The binder covered a mostly helical surface on a Fido domain-containing protein from the Microgenomates group. On one side lay a helix bearing glutamates, in the middle a stretch of hydrophobic side chains, and around the edges loops with glycines and lysines. All structures and binding outcomes described here were computed by a model, and none was measured.

Target sequence: MKYLTPQNVIQIHFELVEETGGSQGLRDLGLLESAVMRSRQTFDGKDLYSTLILKSAALIHSLLLNHVFVDGNKRTATVAMIEVLILNGKKFKATNKEIVDFALWVENKKPKLEQIADWIKKHTK

Starting sequence of the 66-residue minibinder: MIYRKIISLFRKVKDKIEERYGKSVDEFEPDELEEAIEEVIDEEDDDNDEVLGLVLFLLFTPKKDF

This is the structural model for those sequences.
């Protein structure tokens, strides 16, 4: 299982915002670290998020809800999720409308993690 | 890391569209821009289907709050 570090996510944020616009900046390092490390959490010696899809869902869910950056939170969180999938041998495919609607849905409606995972599974091959 | 390939593709697609149509991608209507992106992606002769949605996402996303 390959993971992103908090430093990887910070670099993604800075490069994405540099290229696509907006204000760079990390609001809270501790909340970033919490969001990125969530997918590695264990309970009773077992992974709390047992599959790659659940780990990816936990990552984007926490990055969006923690609001760790000044700007580019949806862009960064979405790209970070996709990076984890590809690092672990999966392919991701979705239209622009599907990705925008998904990111807005996660942030605004705060669906359950299982619902987020179902969406990611549907778009991962 | 794949995000740099995504950024490179975004820049390449954006530059080709702006050169071809003589205007900024910001001046396009959403459906007009989507068609332009599809034309440029098809010309690249690459298997980029897994990144097409993400390139469009980066191009169309409002910079405020995204």
């Amino acid at each position: 299982m390959k993971y992103l570090t908090p430093q990887n996510v910070i670099q993604i944020h800075f490069e994405l915002v540099e290229e696509t616009g907006g204000s760079q900046g990390l609001r809270d390092l501790g909340l970033l670290e919490s969001a990125v490390m969530r997918s590695r959490q264990t309970f009773d010696g077992k992974d709390l998020y047992s599959t790659l899809i659940l780990k990816s869902a936990a990552l984007i869910h926490s990055l969006l809800l923690n609001h760790v950056f000044v700007d580019g939170n949806k862009r960064t969180a979405t790209v970070a999720m996709i990076e984890v999938l590809i690092l672990n041998g999966k392919k991701f495919k979705a239209t622009n409308k599907e990705i925008v609607d998904f990111a807005l849905w996660v942030e605004n409606k705060k669906p359950k993690l299982e619902q987020i995972a179902d969406w990611i599974k549907k778009h991962t091959k | 890391m794949i995000y740099r390939k995504i950024i490179s593709l975004f820049r390449k697609v954006k530059d080709k569209i702006e050169e071809r149509y003589g205007k900024s991608v910001d001046e396009f209507e959403p459906d007009e821009l989507e068609e332009a992106i599809e034309e440029v992606i098809d010309e690249e002769d690459d298997d980029n289907d897994e990144v097409l949605g993400l390139v469009l996402f980066l191009l169309f996303t409002p910079k405020k709050d995204f």

The binder met the target mainly through its first and third helices and its C-terminal tail. Each variant was made from the parent sequence, meaning the best design at that point, and its substitutions were carried forward only if it ranked better.

## Variant 1: positions 10 and 56

This variant had tyrosine in place of Phe10, which lay against target Glu19 and Thr20, and lysine in place of Leu56, which grazed target Asn96. Predicted binding was stronger, and both were kept. Tyr10 stayed against Thr20, and Lys56 made fuller contact with Asn96. More polar side chains may have suited these polar partners, though neither was tested alone.

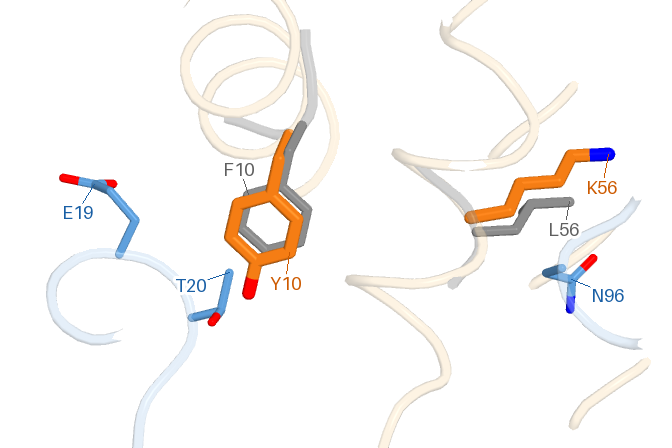
Tyrosine in place of Phe10 and lysine in place of Leu56 (old side chains gray, new orange), with target Glu19, Thr20 and Asn96 (blue). Each close-up shows one of several predicted models, with close polar atoms joined by dashes; the description keeps to bonds found in a majority of the models.

## Variant 2: positions 4, 58 and 66

Glutamine went in place of Arg4, isoleucine in place of Leu58 and glutamine in place of Phe66. On the target, the arginine had formed a salt bridge with Glu15, the leucine had touched Leu16, Thr20 and Arg75, and the phenylalanine had rested on Lys74, Val100 and Leu104. The variant ranked worse. The bridge was gone, as were those contacts with Leu16, Val100 and Leu104, and any of these losses could have contributed.

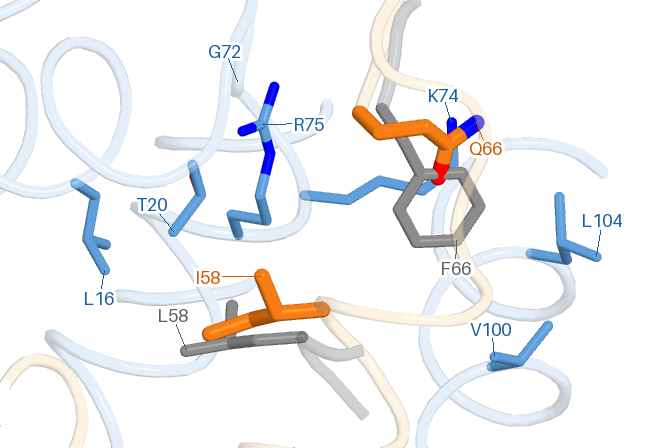
Glutamine in place of Phe66 and isoleucine in place of Leu58, with target Leu16, Arg75 and Val100.

## Variant 3: positions 2 and 66

Glutamine in place of Phe66 returned, now with alanine in place of Ile2, which touched target Glu83 and Ile86. Predicted affinity was about the same. Ala2 kept the backbone hydrogen bond to Glu83, while Gln66 lost the ring's contacts and bonded to the backbone of target Gly72 and Asn73. Backbone bonding, which many residues can supply, may explain the tolerance.

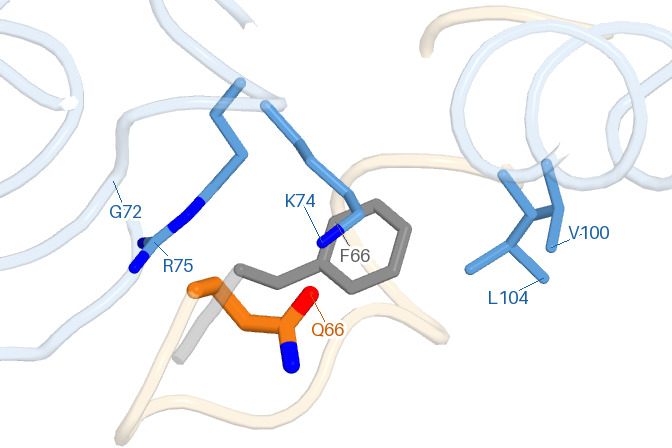
Glutamine in place of Phe66, with target Gly72, Lys74 and Val100.

## Variant 4: positions 4 and 34

Tyrosine in place of Arg4, the partner of target Glu15, came with arginine in place of Glu34, which only brushed target Asn96. Predicted binding weakened. Neither new residue held a steady contact, and binder Tyr3 also lost its hydrogen bond to Glu15, suggesting a cost to leaving that carboxylate without its partners.

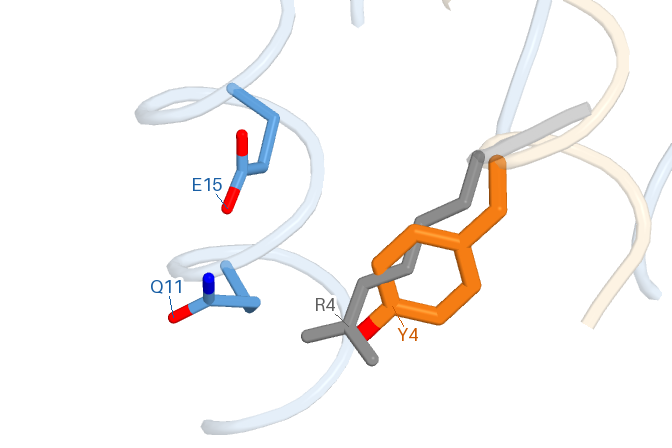
Tyrosine in place of Arg4, with target Gln11 and Glu15.

## Variant 5: positions 3, 11 and 65

The substitutions were histidine in place of Tyr3, phenylalanine in place of Arg11 and glutamate in place of Asp65. The tyrosine had touched target Ile12 and hydrogen-bonded to Glu15, the arginine had paired with target Glu19, and the aspartate had sat near target Asp71. This variant ranked far worse. It could not be placed reliably on the target, so no contacts explained the drop.

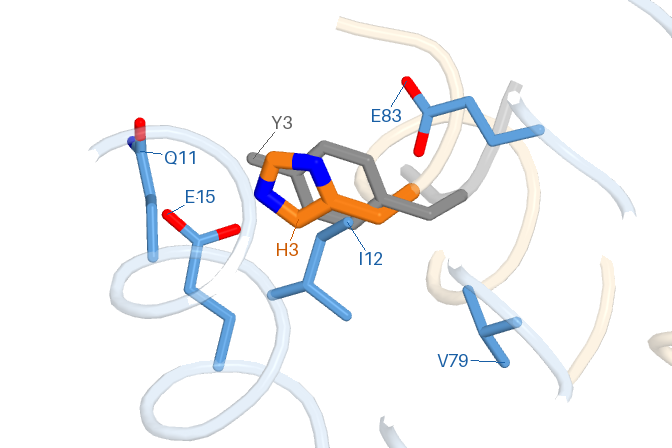
Histidine in place of Tyr3, with target Ile12, Glu15 and Glu83.

## Variant 6: positions 7 and 58

Valine went in place of both Ile7, which lay across target Glu15, Leu16 and Glu19, and Leu58, which touched target Leu16, Thr20 and Arg75. Predicted affinity was much lower. Val7 kept its partners, but Val58 reached only Thr20. Shortening both side chains around Leu16 probably left this part of the interface poorly filled.

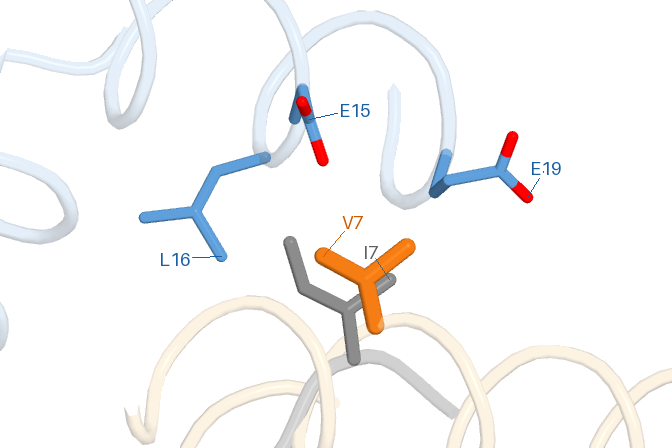
Valine in place of Ile7, with target Glu15, Leu16 and Glu19.

## Variant 7: positions 2 and 54

Alanine in place of Ile2, beside target Glu83 and Ile86, was paired with valine in place of Leu54, which touched target Ile82. The result ranked better and became the parent sequence. Val54 met target Phe92 and Ile99 as well as Ile82, and binder Tyr3 reached target Val79. The smaller residues may have let the helices settle closer. Ala2 had brought no net gain in variant 3, which hinted at Val54 without isolating it.

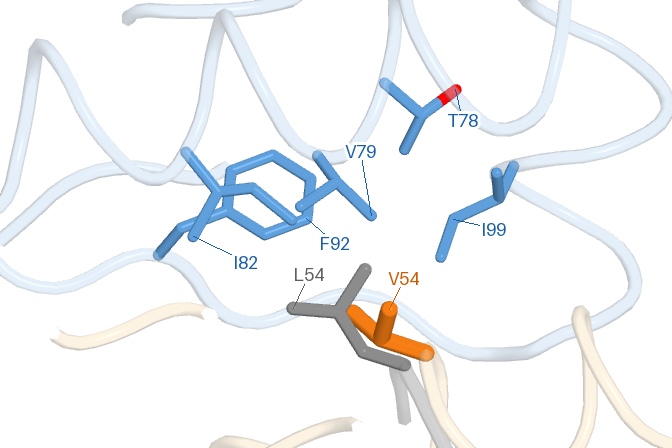
Valine in place of Leu54, with target Ile82, Phe92 and Ile99.

## Variant 8: positions 11 and 66

Phenylalanine stood in place of Arg11, the salt-bridge partner of target Glu19, and methionine in place of Phe66, which rested on target Lys74. Predicted binding was far weaker. Met66 kept that contact and added backbone bonds, whereas Phe11 hardly reached Glu19. The lost charge pair seemed the likelier cause.

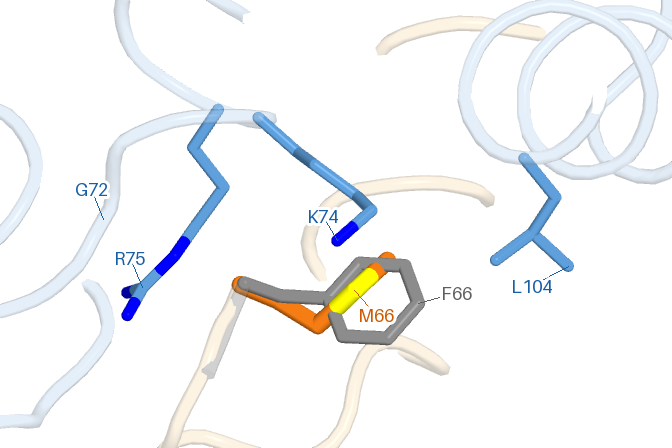
Methionine in place of Phe66, with target Gly72, Lys74 and Arg75.

## Variant 9: positions 57 and 60

Aspartate in place of Phe57 accompanied tyrosine in place of Phe60. The former ring had nestled among target Arg75, Thr78, Ile99 and Val100, while the latter had skimmed target Asn96. The ranking was far worse, and no dependable pose emerged. A plausible reason was the cost of putting a short, charged side chain in a largely hydrophobic site.

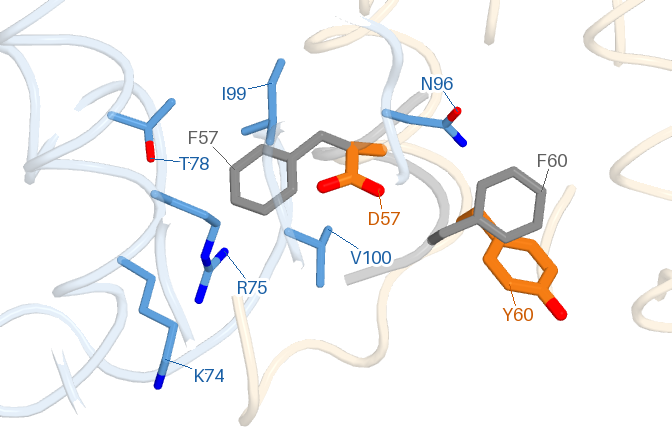
Aspartate in place of Phe57 and tyrosine in place of Phe60, with target Asn96, Ile99 and Val100.

## Variant 10: positions 2 and 11

This variant carried glycine in place of Ala2, which touched target Ile86, and lysine in place of Arg11, opposite target Glu19. Predicted affinity hardly moved. Gly2 lost Ile86 but kept its backbone bond to target Glu83, and Lys11 preserved the salt bridge. Either positive side chain apparently served at position 11.

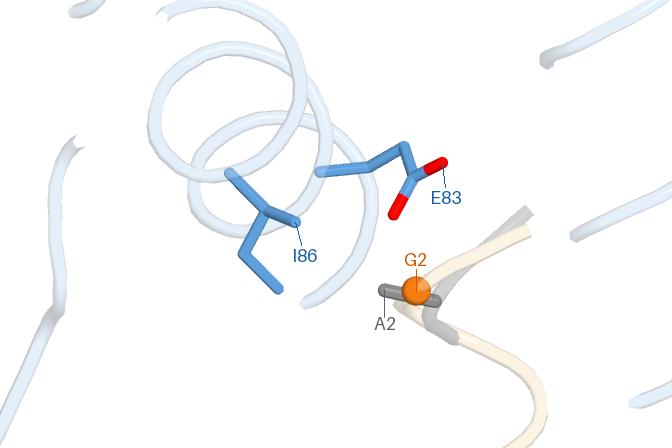
Glycine in place of Ala2, with target Glu83 and Ile86.

## Variant 11: positions 2 and 50

Glycine in place of Ala2 recurred, with arginine in place of Glu50, which formed a salt bridge with target Lys91. The variant ranked about level with the parent sequence. Arg50 still touched Lys91, despite the like charges of that residue and target Lys125. The original bridge therefore seemed to contribute little.

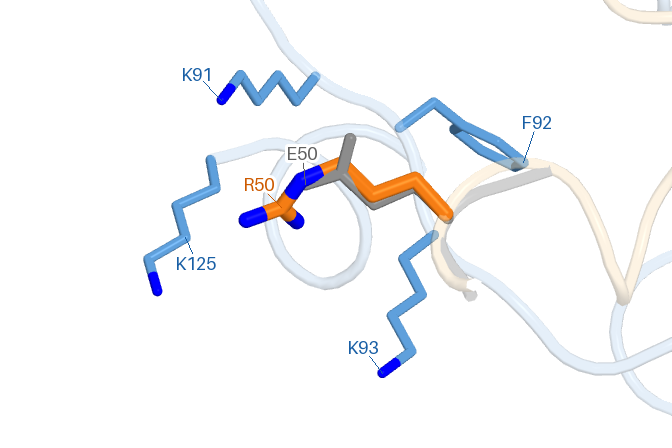
Arginine in place of Glu50, with target Lys91 and Lys125.

## Variant 12: positions 3 and 49

Phenylalanine went in place of Tyr3, which hydrogen-bonded to target Glu15, and glutamate in place of Asp49, which paired with target Lys93. Predicted binding was weaker. Glu49 kept its bridge. Phe3, lacking the hydroxyl, lost the Glu15 bond and touched target Leu16, while binder Ile7 lost contact with both. The missing hydroxyl was the more likely explanation.

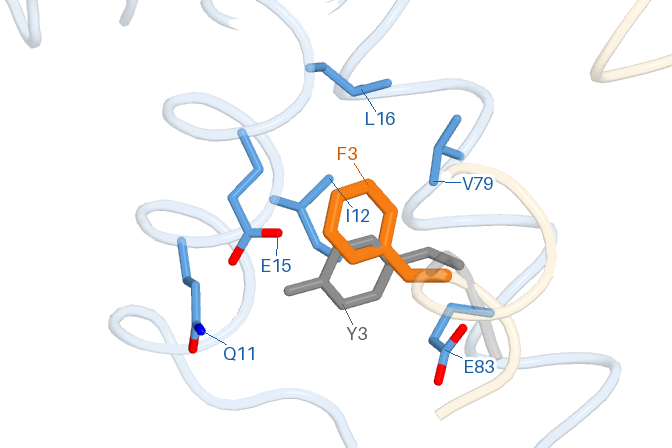
Phenylalanine in place of Tyr3, with target Ile12, Glu15 and Leu16.

## Variant 13: positions 3, 11 and 56

Histidine in place of Tyr3, asparagine in place of Arg11 and proline in place of Lys56 altered the residues facing target Glu15, Glu19 and Asn96, respectively. Predicted affinity fell. His3 still hydrogen-bonded to Glu15 and Pro56 still touched Asn96, but Asn11 offered Glu19 only a neutral hydrogen bond. The lost charge, the smaller ring or proline's strain on a helix could each have mattered.

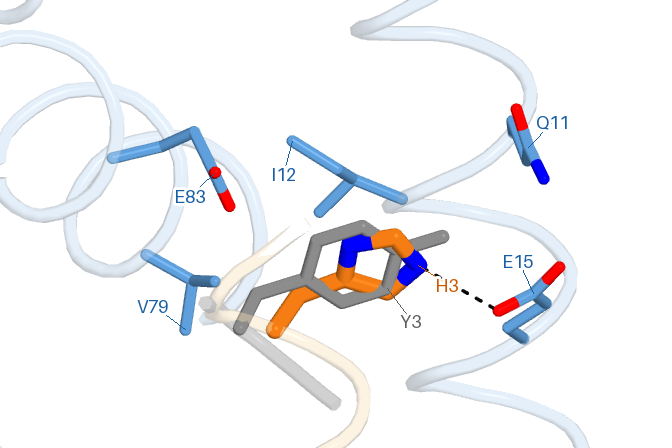
Histidine in place of Tyr3, with target Ile12, Glu15 and Val79.

## Variant 14: positions 57 and 58

Glutamate went in place of Phe57, which touched target Arg75, Thr78, Ile99 and Val100, and tryptophan in place of Leu58, which touched target Leu16, Thr20 and Arg75. Predicted binding was much weaker. Of the ring's partners, Glu57 retained only Val100, whereas Trp58 kept the leucine's and added target Val79. As in variant 9, an acid seemed a poor substitute for the ring, although tryptophan's bulk may also have hurt.

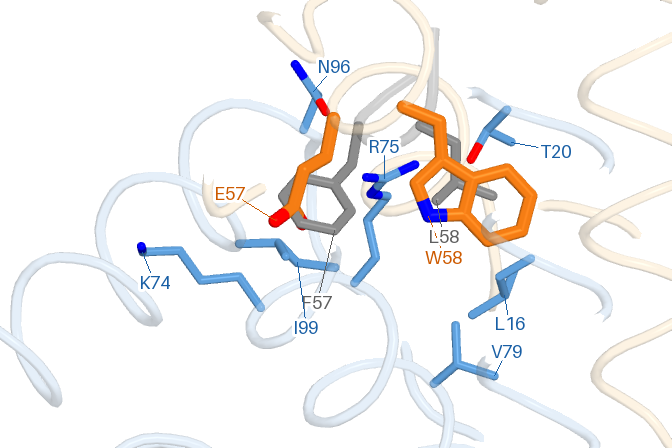
Glutamate in place of Phe57 and tryptophan in place of Leu58, with target Leu16, Arg75 and Ile99.

## Variant 15: positions 44, 51 and 58

Leucine in place of Glu44 and phenylalanine in place of Val51 changed residues with no lasting target contact. With them came isoleucine in place of Leu58, next to target Leu16, Thr20 and Arg75. Predicted affinity was higher, and all three entered the parent sequence. Phe51 reached target Ile86 and binder Ile6 gained target Val79, while Ile58 lost Leu16 and Leu44 stayed off the interface. The added hydrophobic contact may have helped, but no substitution could be credited alone.

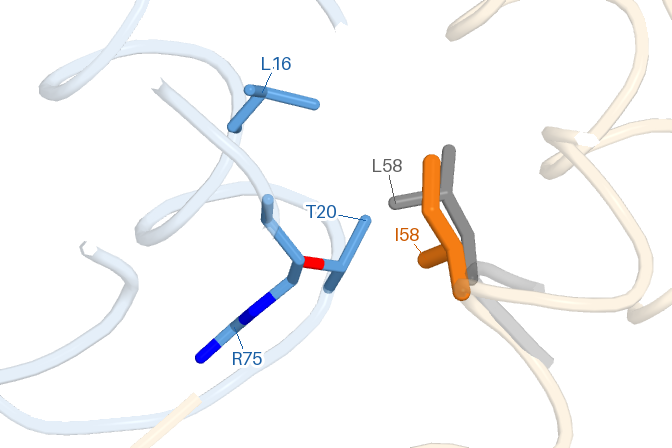
Isoleucine in place of Leu58, with target Leu16, Thr20 and Arg75.

## Variant 16: positions 3, 61 and 62

Leucine in place of Tyr3, the hydrogen-bond partner of target Glu15, joined aspartate in place of Thr61 and valine in place of Pro62, both loop positions without steady contacts. The variant ranked worse. Asp61 formed a salt bridge with target Arg75, and Val62 touched target Thr20 and Arg75. However, Glu15 lost both the hydrogen bond and its bridge to binder Arg4, which possibly outweighed those gains.

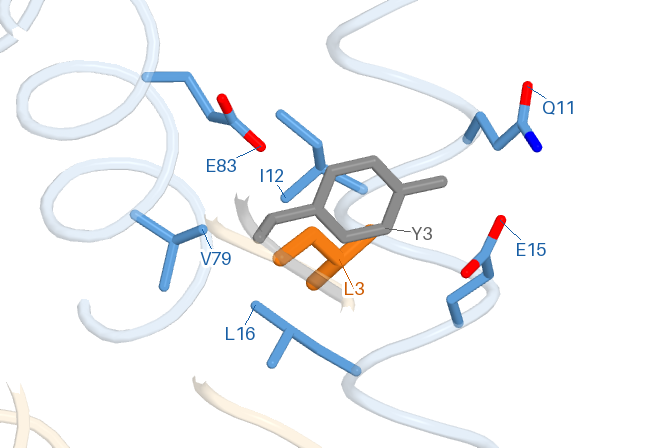
Leucine in place of Tyr3, with target Glu15, Leu16 and Val79.

## Variant 17: positions 3 and 61

Leucine in place of Tyr3 and aspartate in place of Thr61 were repeated with Pro62 intact. Predicted binding was again weaker than for the parent sequence. Asp61 found no stable partner, Leu3 could not hydrogen-bond to target Glu15, and binder Ile7 lost target Leu16. The resemblance to variant 12 suggested that hydrophobic contact alone was insufficient at position 3.

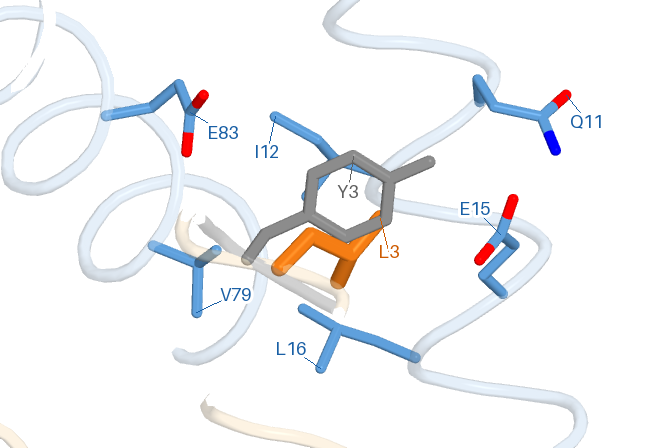
Leucine in place of Tyr3, with target Ile12, Glu15 and Leu16.

## Variant 18: positions 51, 56 and 66

Isoleucine in place of Phe51, arginine in place of Lys56 and proline in place of Phe66 changed the residues touching target Ile86, Asn96 and Lys74, respectively. Predicted affinity was lower. Arg56 kept Asn96, but Ile51 no longer reached Ile86. Pro66, which has no backbone NH, traded the bonds to target Gly72 and Arg75 for bonding to Asn73. Either the lost ring at 51 or the rearranged tail could have been responsible.

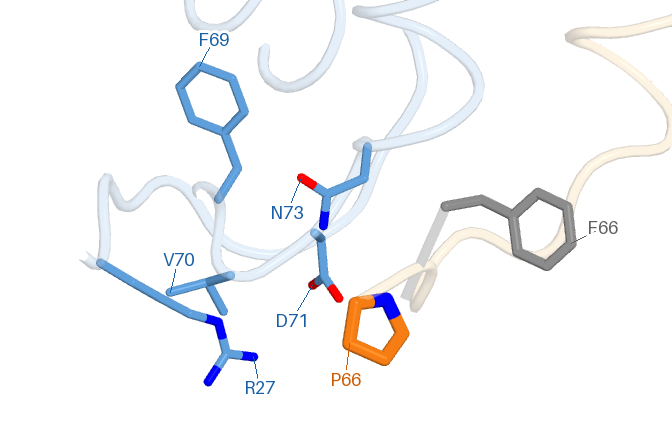
Proline in place of Phe66, with the old binder laid onto the new pose near target Asp71 and Asn73.

## Variant 19: positions 4 and 61

Glutamine in place of Arg4, which paired with target Glu15, came with aspartate in place of Thr61, which had no steady partner. This combination ranked worse. Gln4 scarcely met Glu15, Asp61 made no lasting contact, and binder Lys63 lost target Thr20 and Arg75. The broken salt bridge fitted variants 2 and 4, although Asp61 may also have unsettled the tail.

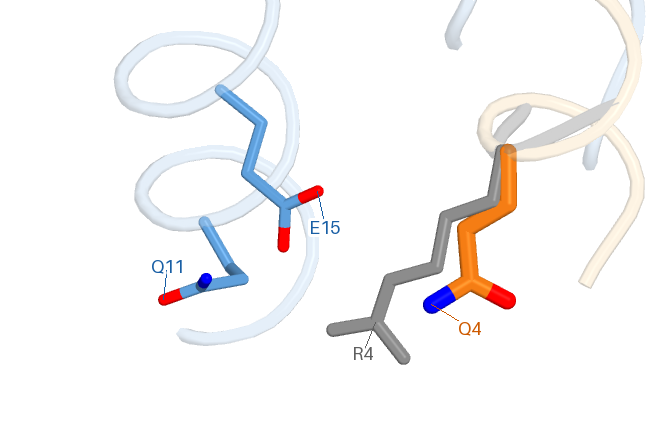
Glutamine in place of Arg4, with target Gln11 and Glu15.

## What the predictions favored

Variant 15 was the best design, ranking far better than the start with a confidently predicted interface. It carried Tyr10 and Lys56 from variant 1, Ala2 and Val54 from variant 7, and its own Leu44, Phe51 and Ile58.

Final sequence: MAYRKIISLYRKVKDKIEERYGKSVDEFEPDELEEAIEEVIDELDDDNDEFLGVVKFILFTPKKDF

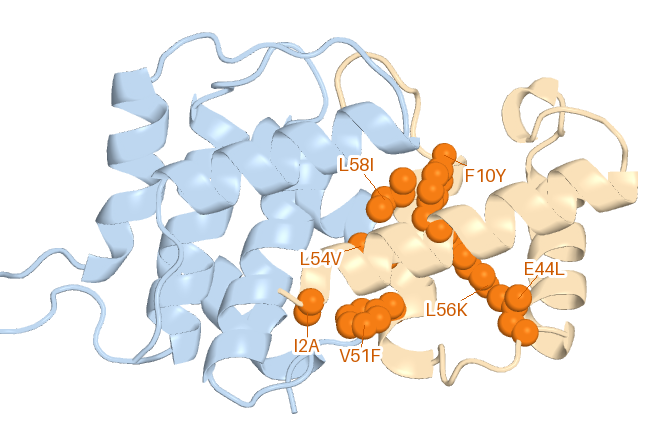
The final complex, with the target pale blue, the binder pale orange and side chains that differ from the start as orange spheres.

Because substitutions always came in groups, the preferences at single positions remained inferences. On the binder's first helix, the predictions favored partners for the target's glutamates: Tyr3 and Arg4 for Glu15, and arginine or lysine at position 11 for Glu19. Binder Ile7 lay between them, with Tyr10 against target Thr20. Position 2 bonded through its backbone and could be small.

On the third helix, they favored hydrophobic side chains of fitting size: Phe57 against target Ile99 and Val100, leucine or isoleucine at 58 against target Thr20 and Arg75, Val54 on target Ile82, and Phe51 on target Ile86. The charge at binder position 50 seemed to matter little, and the tail's end appeared to work mainly through backbone bonds.

Predicted binding was weaker in variants that replaced Tyr3, removed the positive charge at 4 or 11, put aspartate at 61 or introduced proline at 56 or 66. The changes most worth avoiding were those that accompanied the largest predicted losses: an acid at 57, phenylalanine at 11, and valine at both 7 and 58.